# Designing a minibinder for a Burkholderia acyl carrier protein

The target is an acyl carrier protein family protein from an unclassified Burkholderia.

Target sequence: MENGIAEKNAFVAKVIGILEHIMAHKELDIHIEPDTPLFDSRILDSVTFVEFITALEVELDVSVPDQKMSTQFFATPAHIGEHFGN

Starting binder: NSEEEISVIEIEGLRVIAYLGKDENGDPYVRLILEYKDDEDEIYIEIEQLVSQVNEGDPKIIRIKAKASPEAREELLDIAKWFMKRIAKKLAQ

Predicted structure:
């Protein structure tokens, strides 16, 4: 129970780190929280989404099925943690 | 025509649809359509690739209709190729 929550929080922290790295590489110094709306804030778009999926699958050993490649599953870092964490 | 829709991906402004078909020799291919629209750009890309050739080169470009900068056009074409490679590789496994 407590270990599962800590692992989920660690996963979400890694997701945020990947997103901040992508933004920093584009010279955007942006702070991202677990509830940050990734598409509304323009952190994710068609280009950065592809970059993010690549990093997510390589660095966090996640496999994203096609039917989950949609805005609702990637709306916030917390949503990503809920759907792909663990 | 005996093509079957095998994937639909919708990310804000972007829609990708993939169809699986068989050519005249019975060889499976993927036909992929990428549509993108925002306030400034509108792009339609249609590409096709034999599943057996996904690791050997770029897909065949069937059609591009673009009201966008050349840079946006090339960027979205690269994205379409990325999706093609991803989808066709899953079929080849």
């Amino acid at each position: 129970m407590e270990n599962g929550i800590a692992e989920k929080n660690a996963f979400v922290a890694k997701v945020i780190g990947i997103l901040e790295h992508i933004m920093a590489h584009k010279e955007l110094d942006i702070h991202i929280e677990p509830d940050t709306p990734l598409f509304d804030s323009r952190i994710l778009d068609s280009v950065t989404f592809v970059e993010f999926i690549t990093a997510l699958e390589v660095e966090l050993d996640v496999s994203v099925p096609d039917q989950k490649m949609s805005t609702q599953f990637f709306a916030t870092p917390a949503h990503i943690g809920e759907h792909f964490g663990n | 025509n005996s093509e079957e829709e095998i994937s639909v991906i919708e990310i804000e402004g972007l829609r990708v649809i993939a169809y699986l078909g068989k050519d005249e020799n019975g060889d499976p291919y993927v036909r992929l359509i990428l549509e993108y629209k925002d306030d400034e750009d509108e792009i339609y890309i249609e590409i096709e690739q034999l599943v057996s050739q996904v690791n050997e080169g770029d897909p065949k470009i069937i059609r591009i209709k673009a009201k966008a900068s050349p840079e946006a056009r090339e960027e979205l074409l690269d994205i379409a190729k990325w999706f093609m490679k991803r989808i066709a590789k899953k079929l080849a496994q």

All structures and effects on binding here are computed predictions, not measurements.

## The rim of the interface

Trial 1 mutates the binder's Glu75, a helix residue resting against the target's Val47, to Arg. Computed against the starting design, our current lead, the mutation is negative for binding. Arg75 still rests on Val47, so the contacts do not explain the loss.

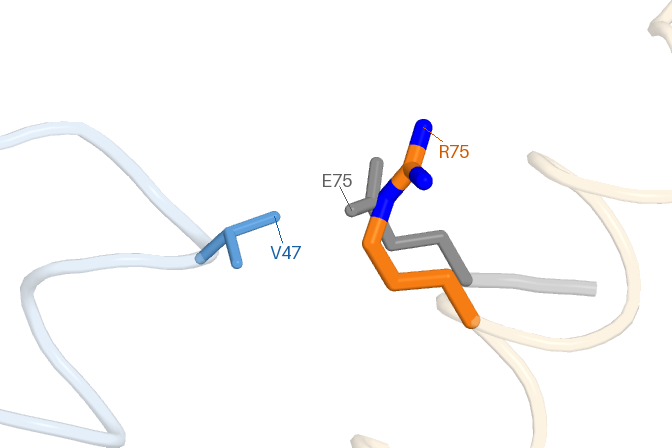
Glu75 to Arg beside the target's Val47, with the old side chain gray, the new one orange and target residues blue. The close-ups each come from a single predicted structure, whose polar contacts are dashed; the text goes by what most predictions agree on, which may be fewer bonds.

Trial 2 changes Gly13, a loop residue with no steady target contact, to Asp. This yields a binder predicted to be about equivalent to the current lead. Asp13 makes no steady contact either, which probably explains the indifference, and Gly13 stays.

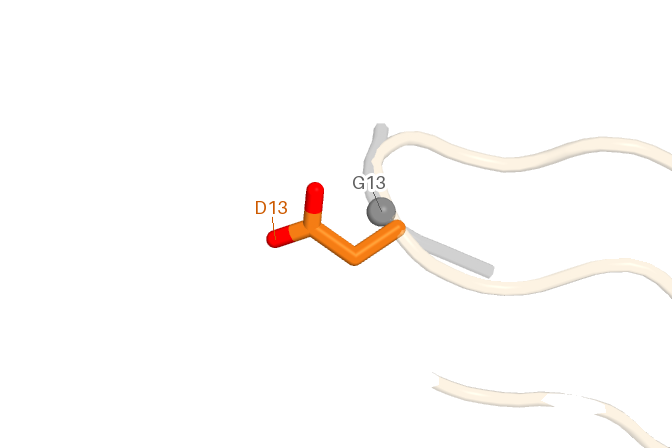
Gly13 to Asp, with no target residue near enough to draw.

## The target's acidic patch

Trial 3 combines Arg86 to Leu with Lys90 to Arg, both in the helix. Arg86 forms salt bridges with the target's Glu57 and Asp66, hydrogen-bonds to the backbone of Val64 and lies against Met69, while Lys90 also pairs with Asp66. The prediction flags a possible large affinity loss. The variant has no reliable placement on the target, and this pair alone cannot show which mutation is responsible.

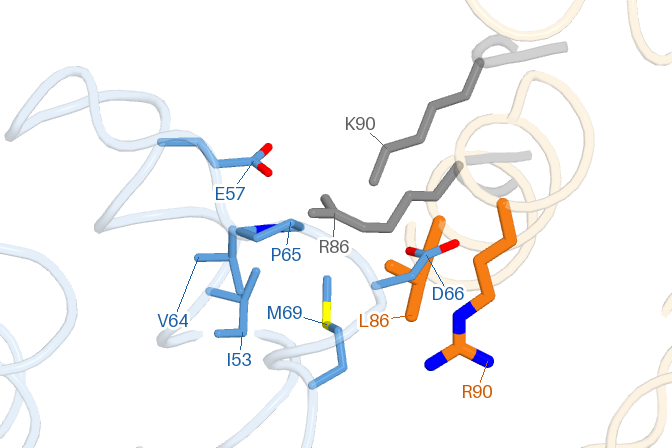
Arg86 to Leu and Lys90 to Arg, with the target's Glu57, Val64, Asp66 and Met69.

Trial 4 tests Arg86 to Leu alone, at the center of that same network. Compared with the current lead, it is computed to be strongly negative for binding, again without a dependable pose. This mutation is therefore enough to do the damage, presumably because leucine can neither pair with carboxylates nor donate a side-chain hydrogen bond.

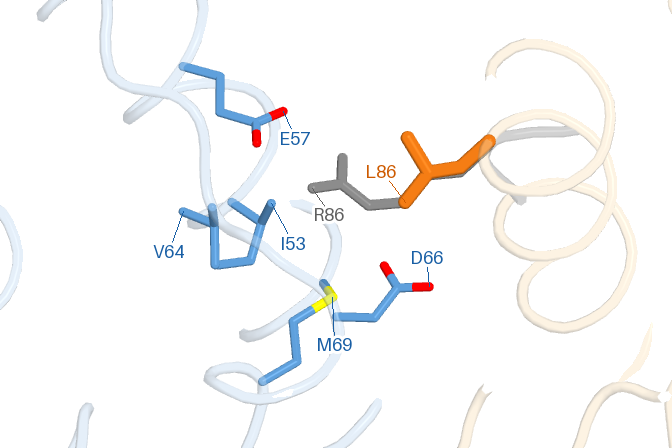
Arg86 to Leu, laid onto the earlier design's pose near the target's Glu57, Val64 and Asp66.

Trial 5 pairs Leu14 to Ile with Lys90 to Asn. Leu14, on the second strand, touches the target's Ser46, and Lys90 bridges to its Asp66. Together they yield a looser predicted binder. Ile14 keeps its contact, but Asn90 holds none steadily, and the binder's Glu12 loses a backbone hydrogen bond to the target's Thr71. The missing charge pair is a plausible cause, though neither mutation is isolated.

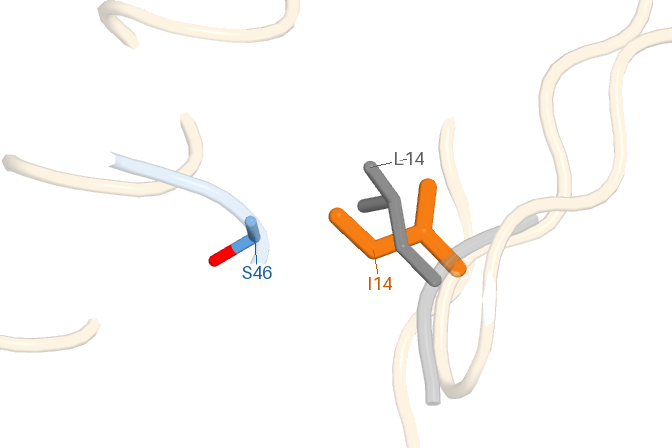
Leu14 to Ile beside the target's Ser46.

## The hydrophobic center

Trial 6 mutates Trp82 to Met. This helix residue covers the target's Val50, Ile53 and Met69 and hydrogen-bonds to Thr54. The model flags a possible steep drop in affinity and cannot place the binder with confidence. A thin, flexible methionine probably cannot replace the broad indole ring and its NH donor.

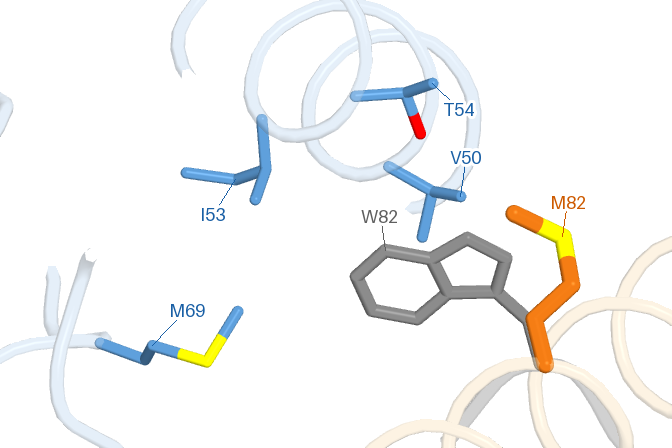
Trp82 to Met, laid onto the earlier design's pose beside the target's Val50, Ile53, Thr54 and Met69.

Trial 7 makes Ile11 to Leu and Trp82 to Phe. Ile11, on the first strand, nestles against the target's Phe39, Phe49, Met69 and Ser70, while Trp82 spans Val50, Ile53, Thr54 and Met69. Relative to the current lead, the pair is computed as negative for binding. Leu11 loses Met69, Phe82 reaches only Val50, and the backbone bond from Glu12 to the target's Thr71 disappears. Both replacements are hydrophobic, which suggests that shape and hydrogen bonding matter too, although their shares cannot be separated.

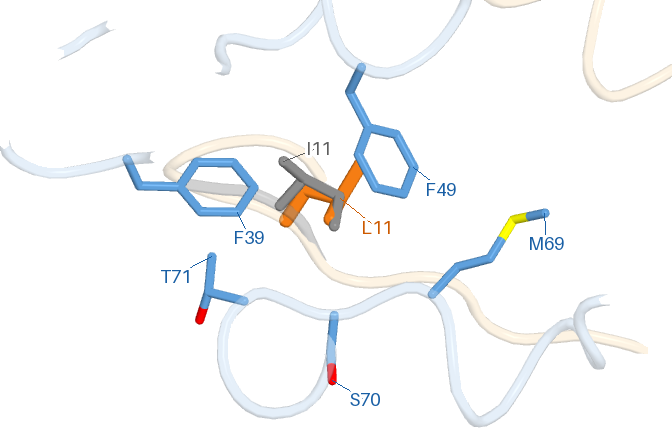
Ile11 to Leu among the target's Phe39, Phe49, Met69 and Ser70.

## Around the target's Ser46

Trial 8 changes Leu76, a helix residue that only grazes the target's Ser46, to Arg. The mutation yields a tighter predicted binder and becomes the current lead. Arg76 hydrogen-bonds to Ser46, while the binder's Trp82 gives up its contact with the target's Met69. The likely benefit is a polar partner for the serine hydroxyl, something leucine cannot offer.

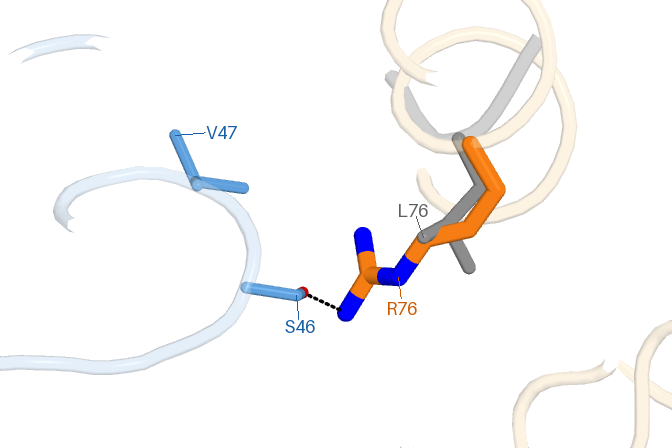
Leu76 to Arg near the target's Ser46 and Val47.

Trial 9 combines Tyr36 to Phe with Ile79 to Val. Tyr36, on the third strand, brushes the target's Ser46, and Ile79, in the helix, touches its Ser46, Val47 and Val50. The prediction flags a possible large affinity gain, and both mutations join Arg76 in the current lead.

Phe36 now sits against Ser46, and Val79 keeps only Val47. Elsewhere, the binder's Asp39 gains a salt bridge with the target's Arg42, Arg76 reaches Val47 and Phe83 reaches Val50, while Ser7 loses packing against Asp66 and Ile11 against Met69. Trimming a hydroxyl and a methyl group may let the surfaces settle together differently, but the credit belongs to the pair.

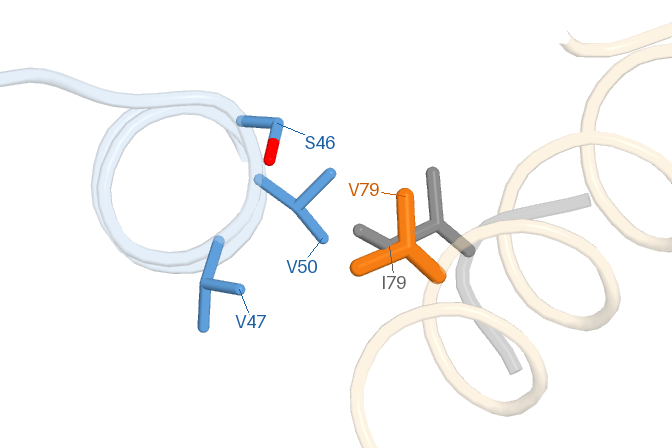
Ile79 to Val beside the target's Ser46, Val47 and Val50.

## Along the helix and its neighboring loop

Trial 10 applies Arg86 to Leu to this lead, where the arginine still engages the target's Glu57, Asp66, Val64 and Met69. The computed outcome is strongly negative for binding. This time there is a pose, in which Leu86 keeps only Met69. Hydrophobic contact apparently cannot substitute for the polar network.

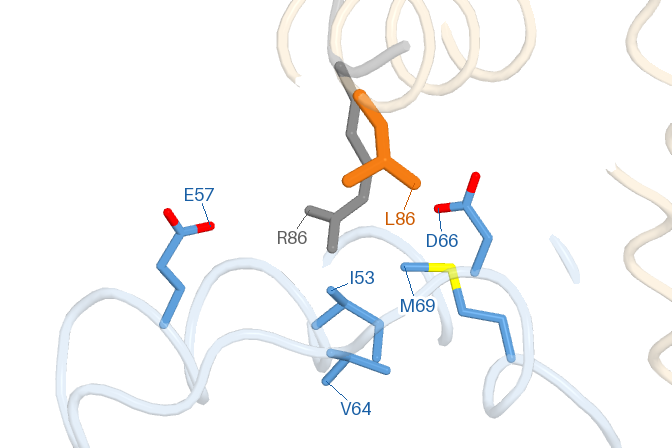
Arg86 to Leu with the target's Glu57, Val64, Asp66 and Met69.

Trial 11 mutates Phe83, the helix residue lying on the target's Val50, to Leu. This yields a far looser predicted binder. Leu83 leaves Val50 and only skims Met69. The first strand's contacts shift too: Ser7 regains packing on the target's Asp66, Ile9 loses it, and Glu10 adds a backbone hydrogen bond to Thr71. The ring may both cover Val50 and brace the binder's fit.

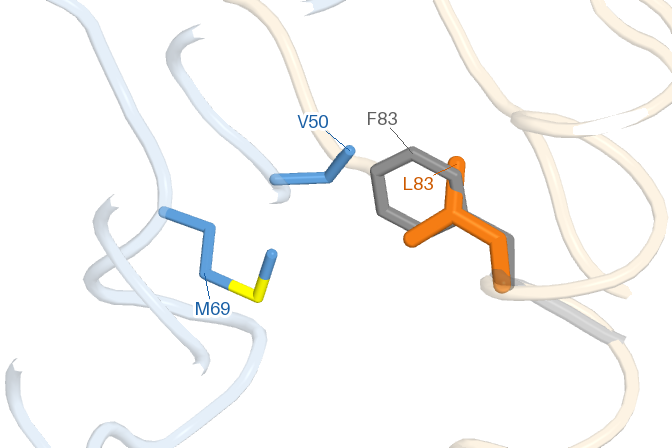
Phe83 to Leu near the target's Val50 and Met69.

Trial 12 makes Glu12 to Phe and Phe36 to Leu. Glu12, in a loop, touches the target's Phe39, forms the backbone bond to Thr71 and sits near the like-charged Asp40, while Phe36 rests on Ser46. The model flags a possible major loss of affinity. Phe12 keeps the target's Phe39 but loses the hydrogen bond, and Leu36 scarcely reaches Ser46, though the binder's Ile11 picks up Thr71. Either loss could outweigh any relief from charge repulsion.

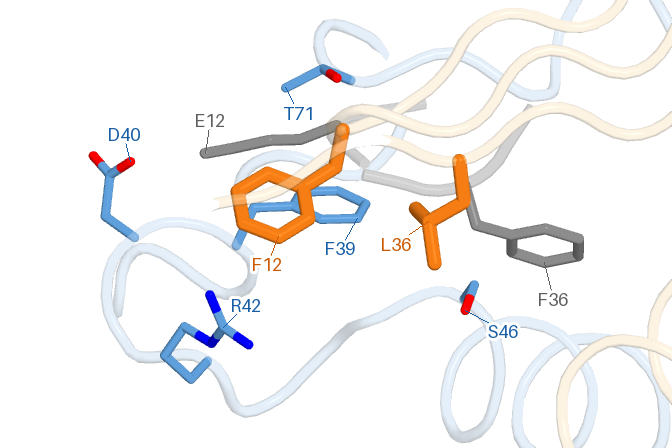
Glu12 to Phe and Phe36 to Leu, with the target's Phe39, Asp40, Ser46 and Thr71.

Trial 13 combines Phe83 to Leu with Arg86 to Ala, altering the residues that meet the target's Val50 and its Glu57 and Asp66. Against the current lead, the pair is computed as strongly negative for binding. No trustworthy pose emerges, consistent with the single mutations at both positions.

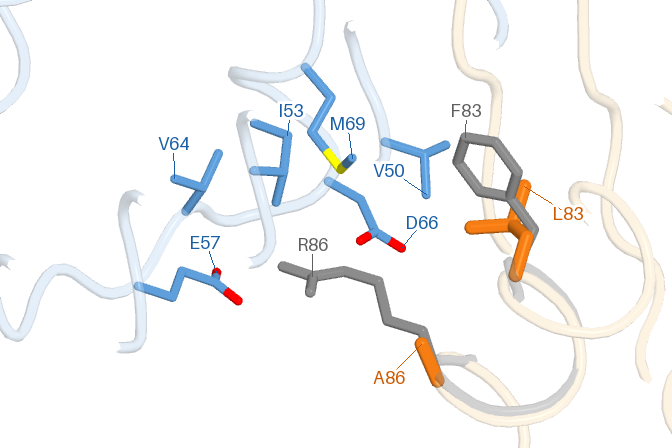
Phe83 to Leu and Arg86 to Ala, laid onto the earlier design's pose near the target's Val50, Glu57 and Asp66.

Trial 14 changes Glu75, still against the target's Val47, to Lys. The resulting binder is predicted to roughly match the current lead, which stays. Lys75 has only a glancing contact with Val47. Arginine fared worse here in an earlier design, but neither positive residue offers an advantage.

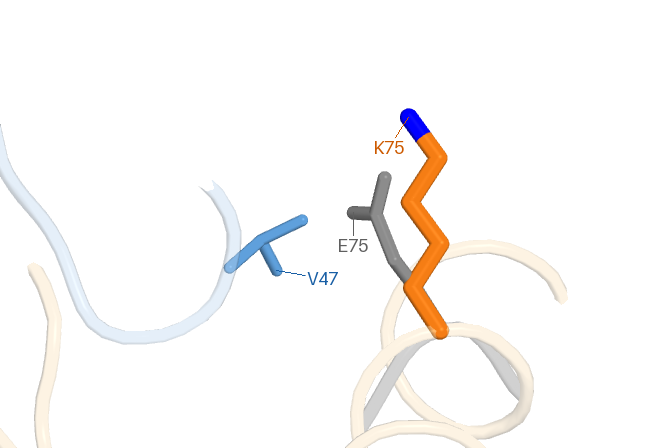
Glu75 to Lys beside the target's Val47.

Trial 15 pairs Leu14 to Thr with Trp82 to Ala. Leu14 touches the target's Ser46, and Trp82 covers Val50 and Ile53 while bonding to Thr54. The prediction flags a possible severe affinity loss. Thr14 adds a hydrogen bond to Ser46 and the binder's Glu12 is no longer close to the target's Asp40, but Ala82 retains only Val50. Given trial 6, the missing indole is the likelier cause.

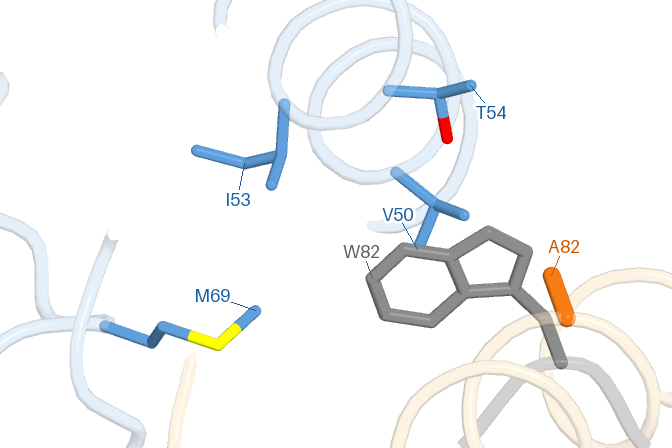
Trp82 to Ala with the target's Val50, Ile53, Thr54 and Met69.

## The first strand and the loop contacts

Trial 16 makes Glu10 to Met and Arg76 to Glu. Glu10, on the first strand, lightly brushes the target's Met69, Ser70 and Thr71, while Arg76 bonds to Ser46 and touches Val47. The computed outcome is flat for binding, so the current lead stands. Met10 remains peripheral, and Glu76 keeps the hydrogen bond but loses Val47. The binder's Val79 gains Ser46, and its Asp39 loses the bridge to the target's Arg42. Position 76 may depend more on hydrogen bonding than on positive charge, though the two mutations could offset each other.

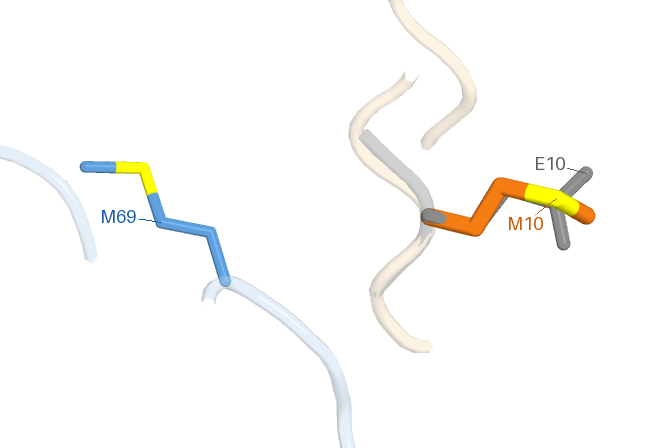
Glu10 to Met near the target's Met69.

Trial 17 mutates Glu10, with the same faint contacts, to Pro. This yields a looser predicted binder. Pro10 presses against the target's Ser70 and makes a backbone hydrogen bond with Thr71, so the contacts do not account for the result. Proline's rigid ring may suit the strand poorly.

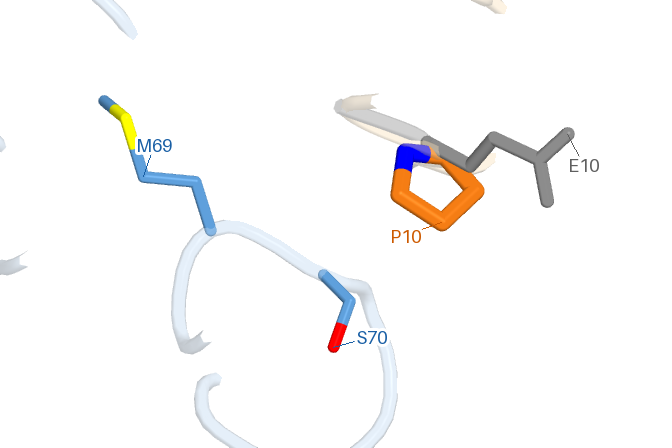
Glu10 to Pro beside the target's Met69 and Ser70.

Trial 18 combines Glu12 to Pro with Arg76 to Phe. Glu12 touches the target's Phe39 and bonds to Thr71, and Arg76 engages Ser46 and Val47. The model flags a possible affinity loss. Pro12 touches the target's Phe39 and Thr71, and Phe76 touches Ser46, but both hydrogen bonds are gone. The binder's Asp39 also loses Arg42, and its Val79 loses Val47. Trading polar bonds for packing seems unfavorable, with neither mutation singled out.

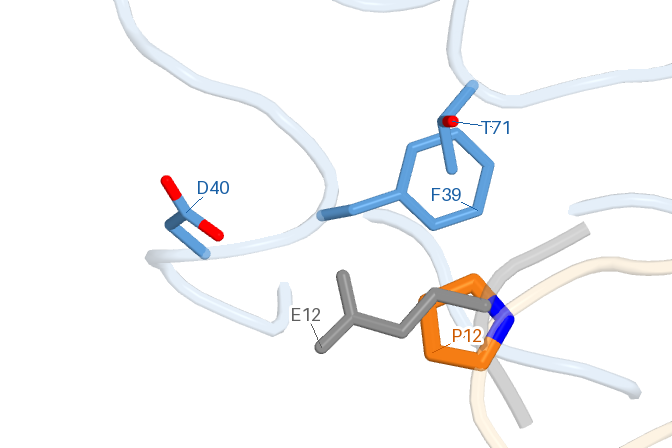
Glu12 to Pro near the target's Phe39, Asp40 and Thr71.

Trial 19 changes the binder's Asp39, a loop residue paired with the target's Arg42, to Glu. Compared with the current lead, it is computed to be flat for binding. Glu39 keeps the salt bridge, suggesting that either length of acidic side chain serves, and Asp39 stays.

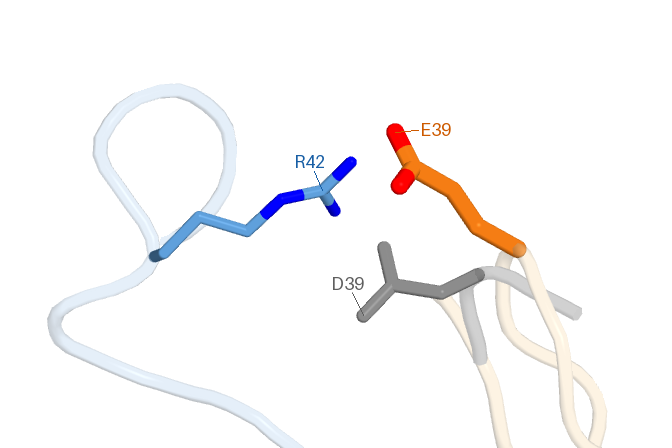
The binder's Asp39 to Glu beside the target's Arg42.

## What this target wants

The best design comes from trial 9 and carries Tyr36 to Phe, Leu76 to Arg and Ile79 to Val. It is predicted to bind far better than the starting design, with a confidently modelled interface.

Final binder: NSEEEISVIEIEGLRVIAYLGKDENGDPYVRLILEFKDDEDEIYIEIEQLVSQVNEGDPKIIRIKAKASPEAREERLDVAKWFMKRIAKKLAQ

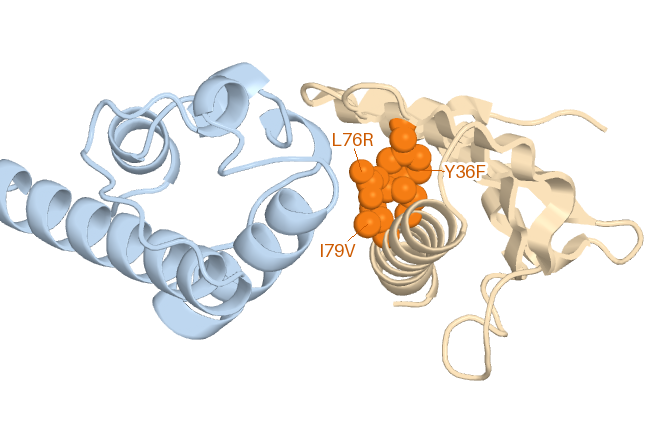
The final complex, with the target pale blue, the binder pale orange and the side chains that differ from the start as orange spheres.

The predictions favor a binder helix that offers large aromatic rings beside positive charges. Trp82 covers the target's Val50 and Ile53 and bonds to Thr54, and Phe83 adds to the cover on Val50. Arg86 anchors the target's Glu57 and Asp66, with Lys90 probably helping.

Around the target's Ser46 and Val47, they favor a hydrogen-bonding side chain at binder position 76, together with the pairing of Phe36 and Val79. The preferred design also keeps Ile11 against the target's Phe39 and Phe49, the Glu12 backbone bond to Thr71, and an acidic residue facing Arg42.

They argue against smaller side chains at binder positions 82 and 83, an uncharged hydrophobic residue at 86, proline at 10 and arginine at 75. An added contact does not by itself improve predicted binding, especially when the same design gives up an aromatic or charged anchor.